# Reshaping a minibinder against a YecA family protein

The target is a YecA family protein from Pseudoalteromonas, or possibly one domain of it. Its binding site is mostly helical, with hydrophobic patches set among glutamates and glutamines.

Target sequence: MLEFSFTEQHKALLTDYLSSTEQALPYAVCEGYLFAIICSPAGIEMEQWLTIVSGGDEQIAEEHVFALMALHHDISERVFSGQFQLPYTSMAVAELQQWSQGFLAGIEHFYAGLVNSEVLNDELKQALISSTEQLGFFSLDQSQIAAYCDANNVELNSFCQQQHEIANEFAVAYVQLVENAAVESGLYEEEG

The binder is a 64-residue miniprotein with four helices.

Starting sequence: MRLAERLAALDPEDREEELREYRERVAEIIAKLREILDNNPGAREAWDHFRDFYGGDFSDRLAR

In silico complex, binder last:
Amino acid sequence: MLEFSFTEQHKALLTDYLSSTEQALPYAVCEGYLFAIICSPAGIEMEQWLTIVSGGDEQIAEEHVFALMALHHDISERVFSGQFQLPYTSMAVAELQQWSQGFLAGIEHFYAGLVNSEVLNDELKQALISSTEQLGFFSLDQSQIAAYCDANNVELNSFCQQQHEIANEFAVAYVQLVENAAVESGLYEEEG
Amino acid sequence: MRLAERLAALDPEDREEELREYRERVAEIIAKLREILDNNPGAREAWDHFRDFYGGDFSDRLAR
Repeated sequence: MLEFSFTEQHKALLTDYLSSTEQALPYAVCEGYLFAIICSPAGIEMEQWLTIVSGGDEQIAEEHVFALMALHHDISERVFSGQFQLPYTSMAVAELQQWSQGFLAGIEHFYAGLVNSEVLNDELKQALISSTEQLGFFSLDQSQIAAYCDANNVELNSFCQQQHEIANEFAVAYVQLVENAAVESGLYEEEG
Repeated sequence: MRLAERLAALDPEDREEELREYRERVAEIIAKLREILDNNPGAREAWDHFRDFYGGDFSDRLAR
């Protein structure tokens, strides 16, 4: 029976499992990765994303699989109901960085095909690019962000808070941008 | 539910209507996102800097 409610107990279980499993994605990276593949135009099969998240663990226990499915379901419900928010505040720098790294890894499944489409409307293409950049922002080297802020007399914490606020607006819209780009590029059709 | 799954479950007539409504909603979303960026010119300028620093499309470089 699938667990549809994601609990703090599931989170603790997954945090322990992922941190102790070689090649597995750390928990915050997993969250970002799952967000990206949930937004994917065709979706990604469970066996495929499970293999990636678990680092190819062929001995993964049933309880960990169910907890990952519960996490995936929780994110999916938030994404498709328009209620998604980044799961970390602007102060959680390490976790946000991991989330963005996972997000960028996840878009490797679909992003190039959409952004390189020759028939894609320019406004939609720019919106897709901008939203991808905003959601990936926290993966930038923190020292490079700090250097930019110093050079431009911008306070680092205020700048990152602004980026986080913008990222949340873009995150709630991301799936709709991706799905529309897929329609416009002909991805849902046979090669035509 | 994904758009693709919703479309596959619909008759062709209903599918066309769903796509029309979806495109209208996305046009509104694009306008809102553009307004957010226009109201935050420092953020736009910072992204020009980071794209130059990382040598092109940010997502291509950081996804590797």

All structures and binding changes here are computed predictions, not experimental observations. Each round makes one or more swaps in the parent, the best design so far. Target residues are always labelled as such; all others belong to the binder.

## 1. L33V

With L33V in helix 2, the modelled interface deteriorates. Leucine rests against target F170 and A173, whereas valine keeps the aromatic contact but trades the alanine for target A127 and L177. Far away, R2 also loses its hold on target I38 and F80. The shorter, beta-branched side chain may fit less well, and it is generally less comfortable in a helix.

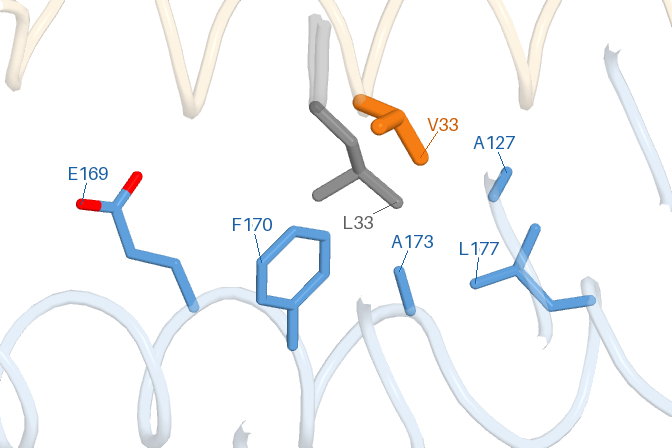
L33V, with the old side chain gray, the new one orange, and target residues including F170, A173 and L177 blue. Throughout, dashed lines are the polar contacts of just the one model drawn; the text follows the consensus of the predictions, so the two can differ.

## 2. F58A

F58A, in helix 4, is expected to reduce affinity. The phenyl ring spans target L104, E133 and L140, while alanine only grazes target L104, probably leaving a largely hydrophobic patch uncovered.

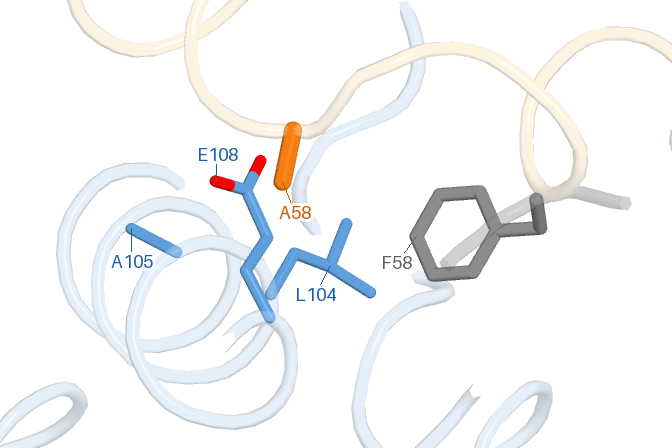
F58A near target L104, A105 and E108, with the old binder overlaid on the new pose.

## 3. Y22H

The predicted effect of Y22H is positive, and this design becomes the parent. On helix 2, histidine retains tyrosine's contacts with target Q176 and N180 but gives up both packing and a hydrogen bond with target E179. A smaller polar ring may suit these amides, though the contacts alone do not explain the gain.

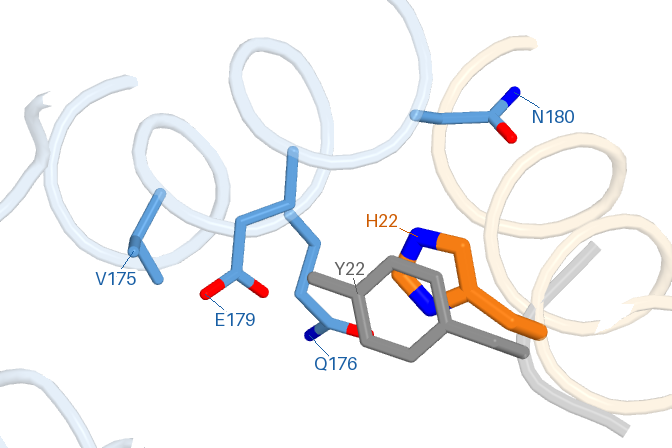
Y22H beside target Q176, E179 and N180.

## 4. Y54L

Y54L, in helix 3, is predicted to destabilize the complex. Both side chains lie against target L140, so the contacts offer no clear reason. Tyrosine's broad ring or its hydroxyl may supply something leucine cannot.

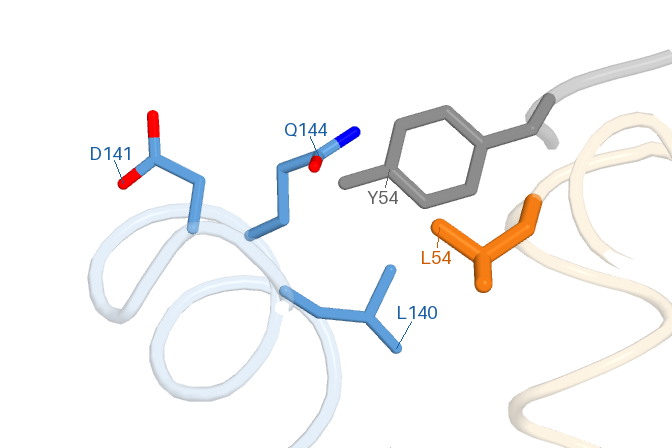
Y54L with target L140, D141 and Q144.

## 5. R34E

Reversing a charge on helix 2 with R34E has a negative predicted effect. Arginine lies along target E123 and forms a salt bridge with it; glutamate finds no lasting partner. Replacing attraction with possible repulsion is the likely cost.

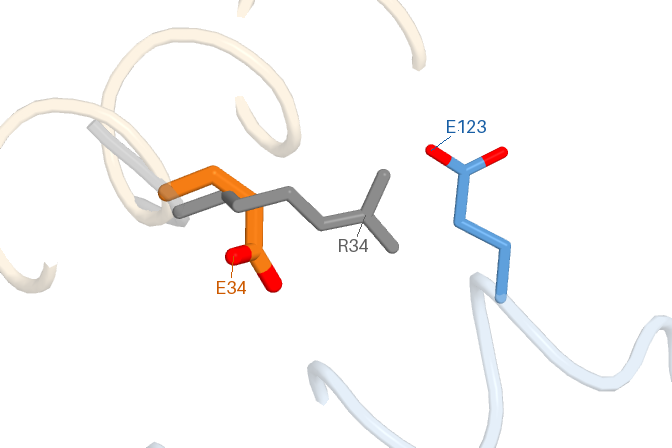
R34E and target E123.

## 6. I36Y

The modelled interface deteriorates sharply with I36Y, late in helix 2. Tyrosine keeps isoleucine's neighbours, target I166 and E169, and adds packing and a hydrogen bond with target E165. However, L33 loses target A173, suggesting that the bulky ring disturbs how the helix sits. An extra hydrogen bond need not mean a better fit.

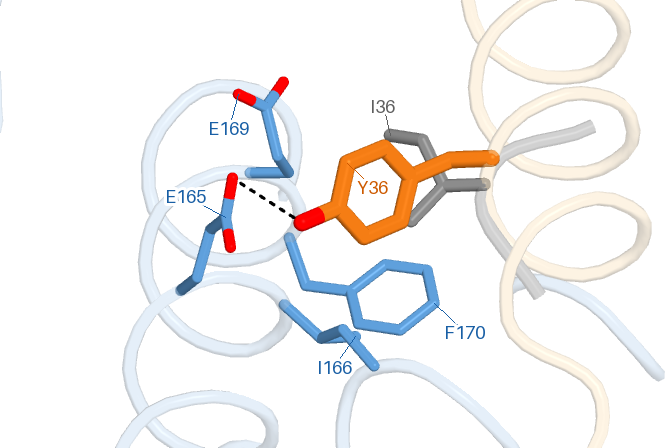
I36Y among target E165, I166, E169 and F170.

## 7. L33G

L33G is expected to reduce affinity greatly. Leucine's packing against target F170 and A173 dwindles to a glancing contact with the phenylalanine, and I30 loses target A127. Glycine probably leaves a cavity while also loosening the helix.

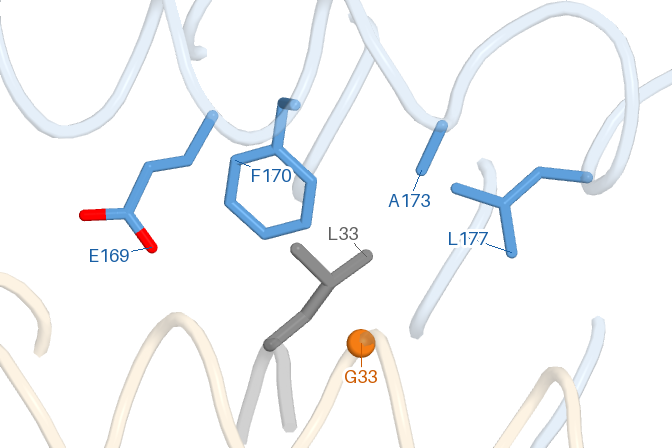
L33G facing target F170, A173 and L177.

## 8. L33R

L33R is predicted to destabilize the complex severely. Arginine keeps target F170, reaches target A127 and hydrogen-bonds to target S130, but loses target A173. One polar contact presumably cannot repay placing a long, charged side chain in a hydrophobic seat.

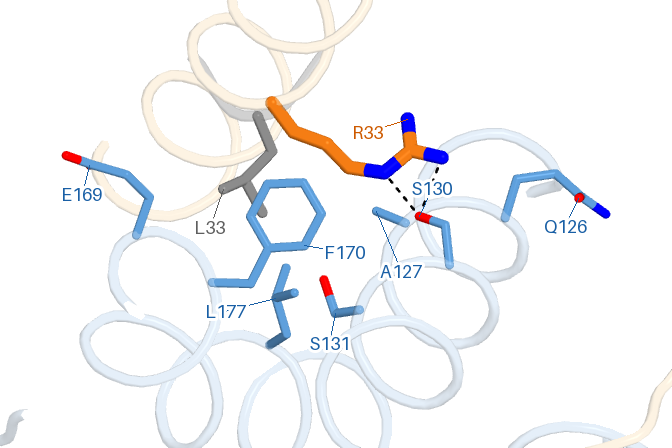
L33R with target A127, S130 and F170.

## 9. R34E, W47F and H49F

Together, R34E, W47F and H49F leave predicted affinity about unchanged, so the parent stays. The salt bridge to target E123 disappears again. On helix 3, F47 keeps tryptophan's contacts with target E133 and F137 and adds target Q134, while F49 meets target Y148 as histidine does. Since R34E alone is unfavourable, the phenylalanines may compensate, but their contributions cannot be separated.

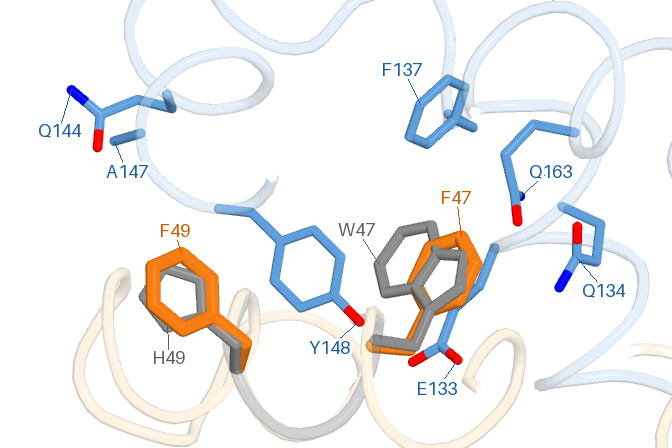
W47F and H49F near target E133, Q134, F137 and Y148.

## 10. R23A, R51K and A63R

For R23A, R51K and A63R combined, the predicted effect is strongly negative. Alanine at 23 removes helix 2's salt bridge to target E184. K51 preserves the bridge to target E133 but not arginine's packing against it. In helix 4, position 63 loses a backbone hydrogen bond to target N116 and merely brushes target A112. Any of these losses could contribute.

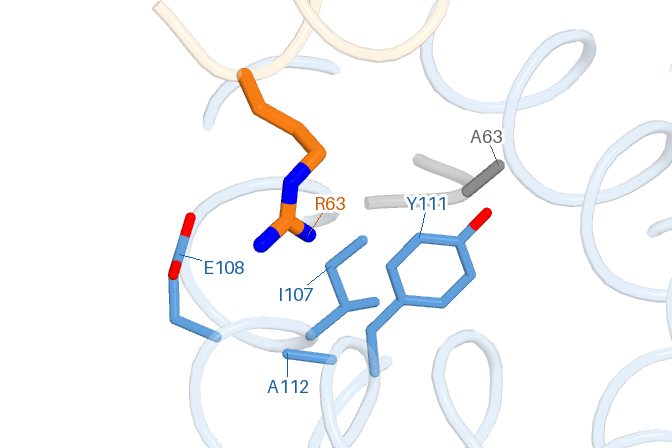
A63R near target I107, Y111 and A112, with the old binder overlaid on the new pose.

## 11. W47L

With W47L the modelled interface improves, and the swap joins Y22H in the parent. Tryptophan touches target E133 and F137; leucine touches target E133 and Q134. Further along helix 3, Y54 gains packing with target L104 and E133, plus a hydrogen bond to the latter's backbone. The smaller side chain may let the helix settle more comfortably.

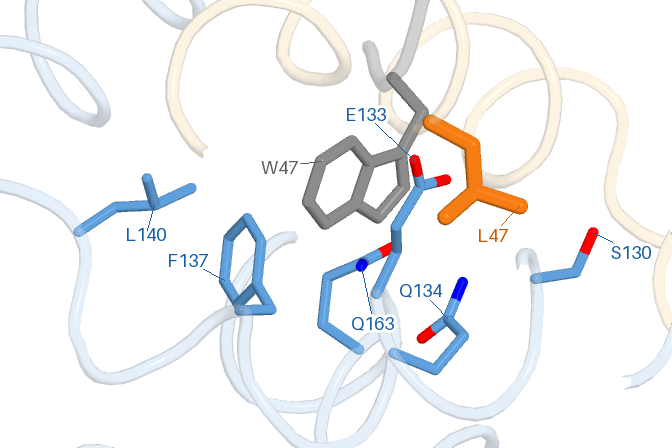
W47L beside target E133, Q134 and F137.

## 12. L33V

Repeated on the new parent, L33V is expected to reduce affinity. Valine again keeps target F170 and exchanges target A173 for A127 and L177. Valine, glycine and arginine all lose that alanine contact, which suggests that leucine's particular shape matters here.

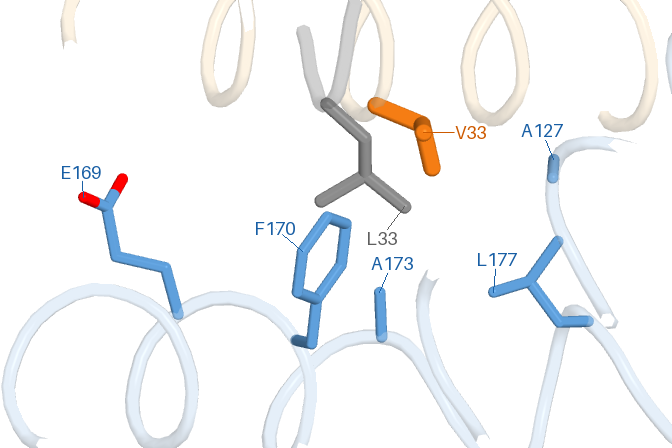
L33V among target A127, F170, A173 and L177.

## 13. R51K

On its own, R51K has an essentially neutral predicted effect and is not kept. Arginine's packing and salt bridge with target E133 shrink to a faint contact, so that pairing seems dispensable in this parent. This hints that the other swaps drive the loss in round 10, although the background differs.

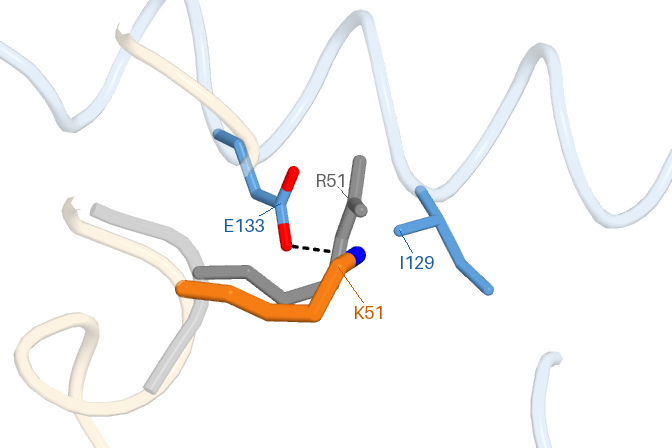
R51K with target I129 and E133.

## 14. L3F, L37K and A43L

The combination of L3F, L37K and A43L is predicted to destabilize the complex greatly. In helix 1, F3 keeps its backbone hydrogen bond to target E179 but shifts from target Y188 to V183. K37 abandons target F170 for a hydrogen bond to target S130, and L43 firms up a marginal contact with target I166. Putting charge where leucine covers an aromatic ring is a plausible culprit, but no variant isolates it.

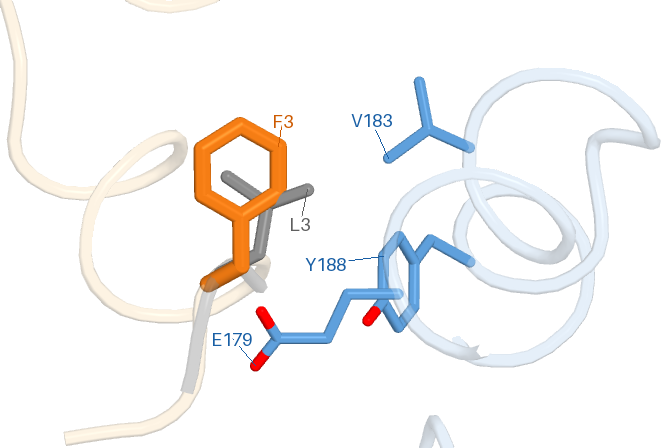
L3F near target E179, V183 and Y188.

## 15. A4K, P41L and S59A

A4K, P41L and S59A together are expected to enhance affinity, and all three enter the parent. K4 retains alanine's contact with target Y188 and adds a salt bridge to target E191. A59 nestles against target T132 and E133, whereas serine only skims target E108. Position 41, at the start of helix 3, has no steady target contact either way. Charge pairing and a reseated helix 4 could both help, but no single swap can be credited.

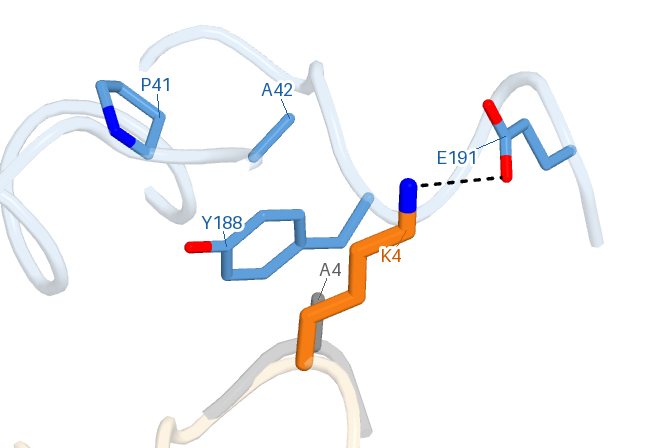
A4K with target P41, A42, Y188 and E191.

## 16. L19M

L19M, in helix 2, has a negative predicted effect. Both residues touch target V183, so the contacts do not account for it. Methionine's greater flexibility may make the same contact more costly.

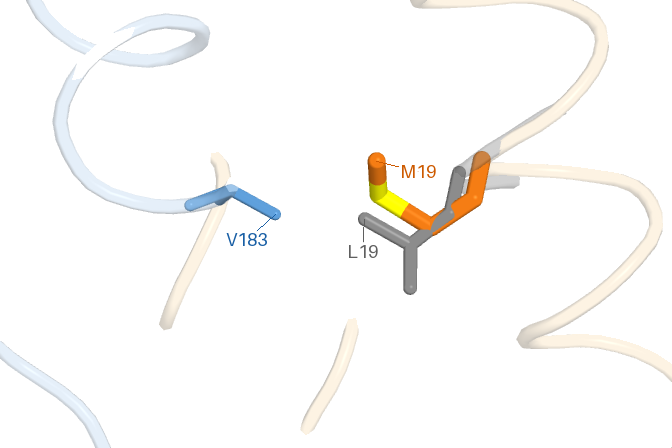
L19M against target V183.

## 17. L7E

The modelled interface deteriorates with L7E in helix 1. Leucine's slight contact with target Y188 vanishes, and R2 loses both its packing against target F80 and its hydrogen bonds to the backbone of target I38 and S40. Leucine may help position the binder's N-terminus, a job poorly suited to glutamate near an acidic surface.

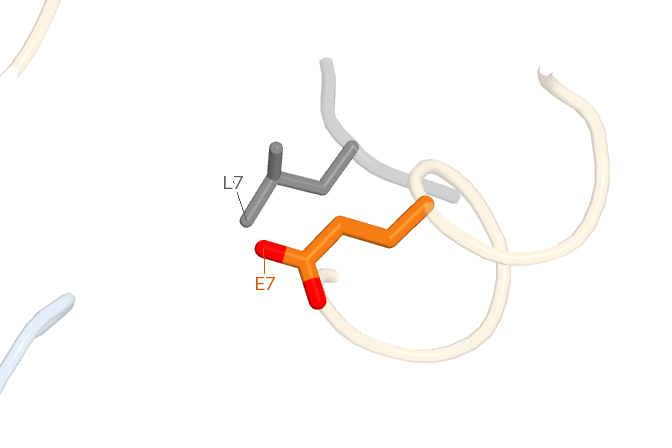
L7E, with the old binder overlaid on the new pose and no target residue near enough to draw.

## The final design and what the target favors

The best design comes from round 15 and carries A4K, Y22H, P41L, W47L and S59A. Its modelled interface is greatly improved over the start, and the pose is predicted with confidence.

Final sequence: MRLKERLAALDPEDREEELREHRERVAEIIAKLREILDNNLGAREALDHFRDFYGGDFADRLAR

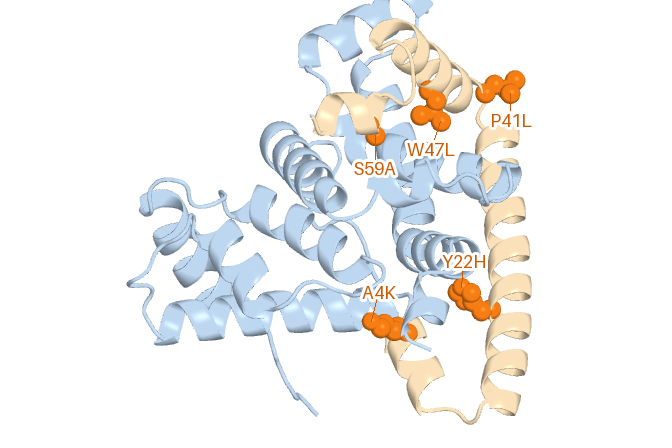
The final complex, with the target pale blue, the binder pale orange and side chains that differ from the start as orange spheres.

The predictions favor a closely fitted aliphatic face on helix 2: leucine at 33 against target F170 and A173, isoleucine at 36 against target I166, leucine at 19 against target V183, and probably leucine at 37. Aromatic residues are preferred at 54 and 58, around target L140, while histidine at 22 and leucine at 47 do better than the larger originals.

Around this core, the predictions favor positive charges facing target glutamates, most clearly R34 with target E123. The pairings of K4 with target E191 and R23 with target E184 are supported only by combined swaps, and position 51 accepts arginine or lysine. The changes to avoid are shrinking or charging position 33, putting a bulky ring at 36, removing the rings at 54 or 58, and placing glutamate at 7 or 34.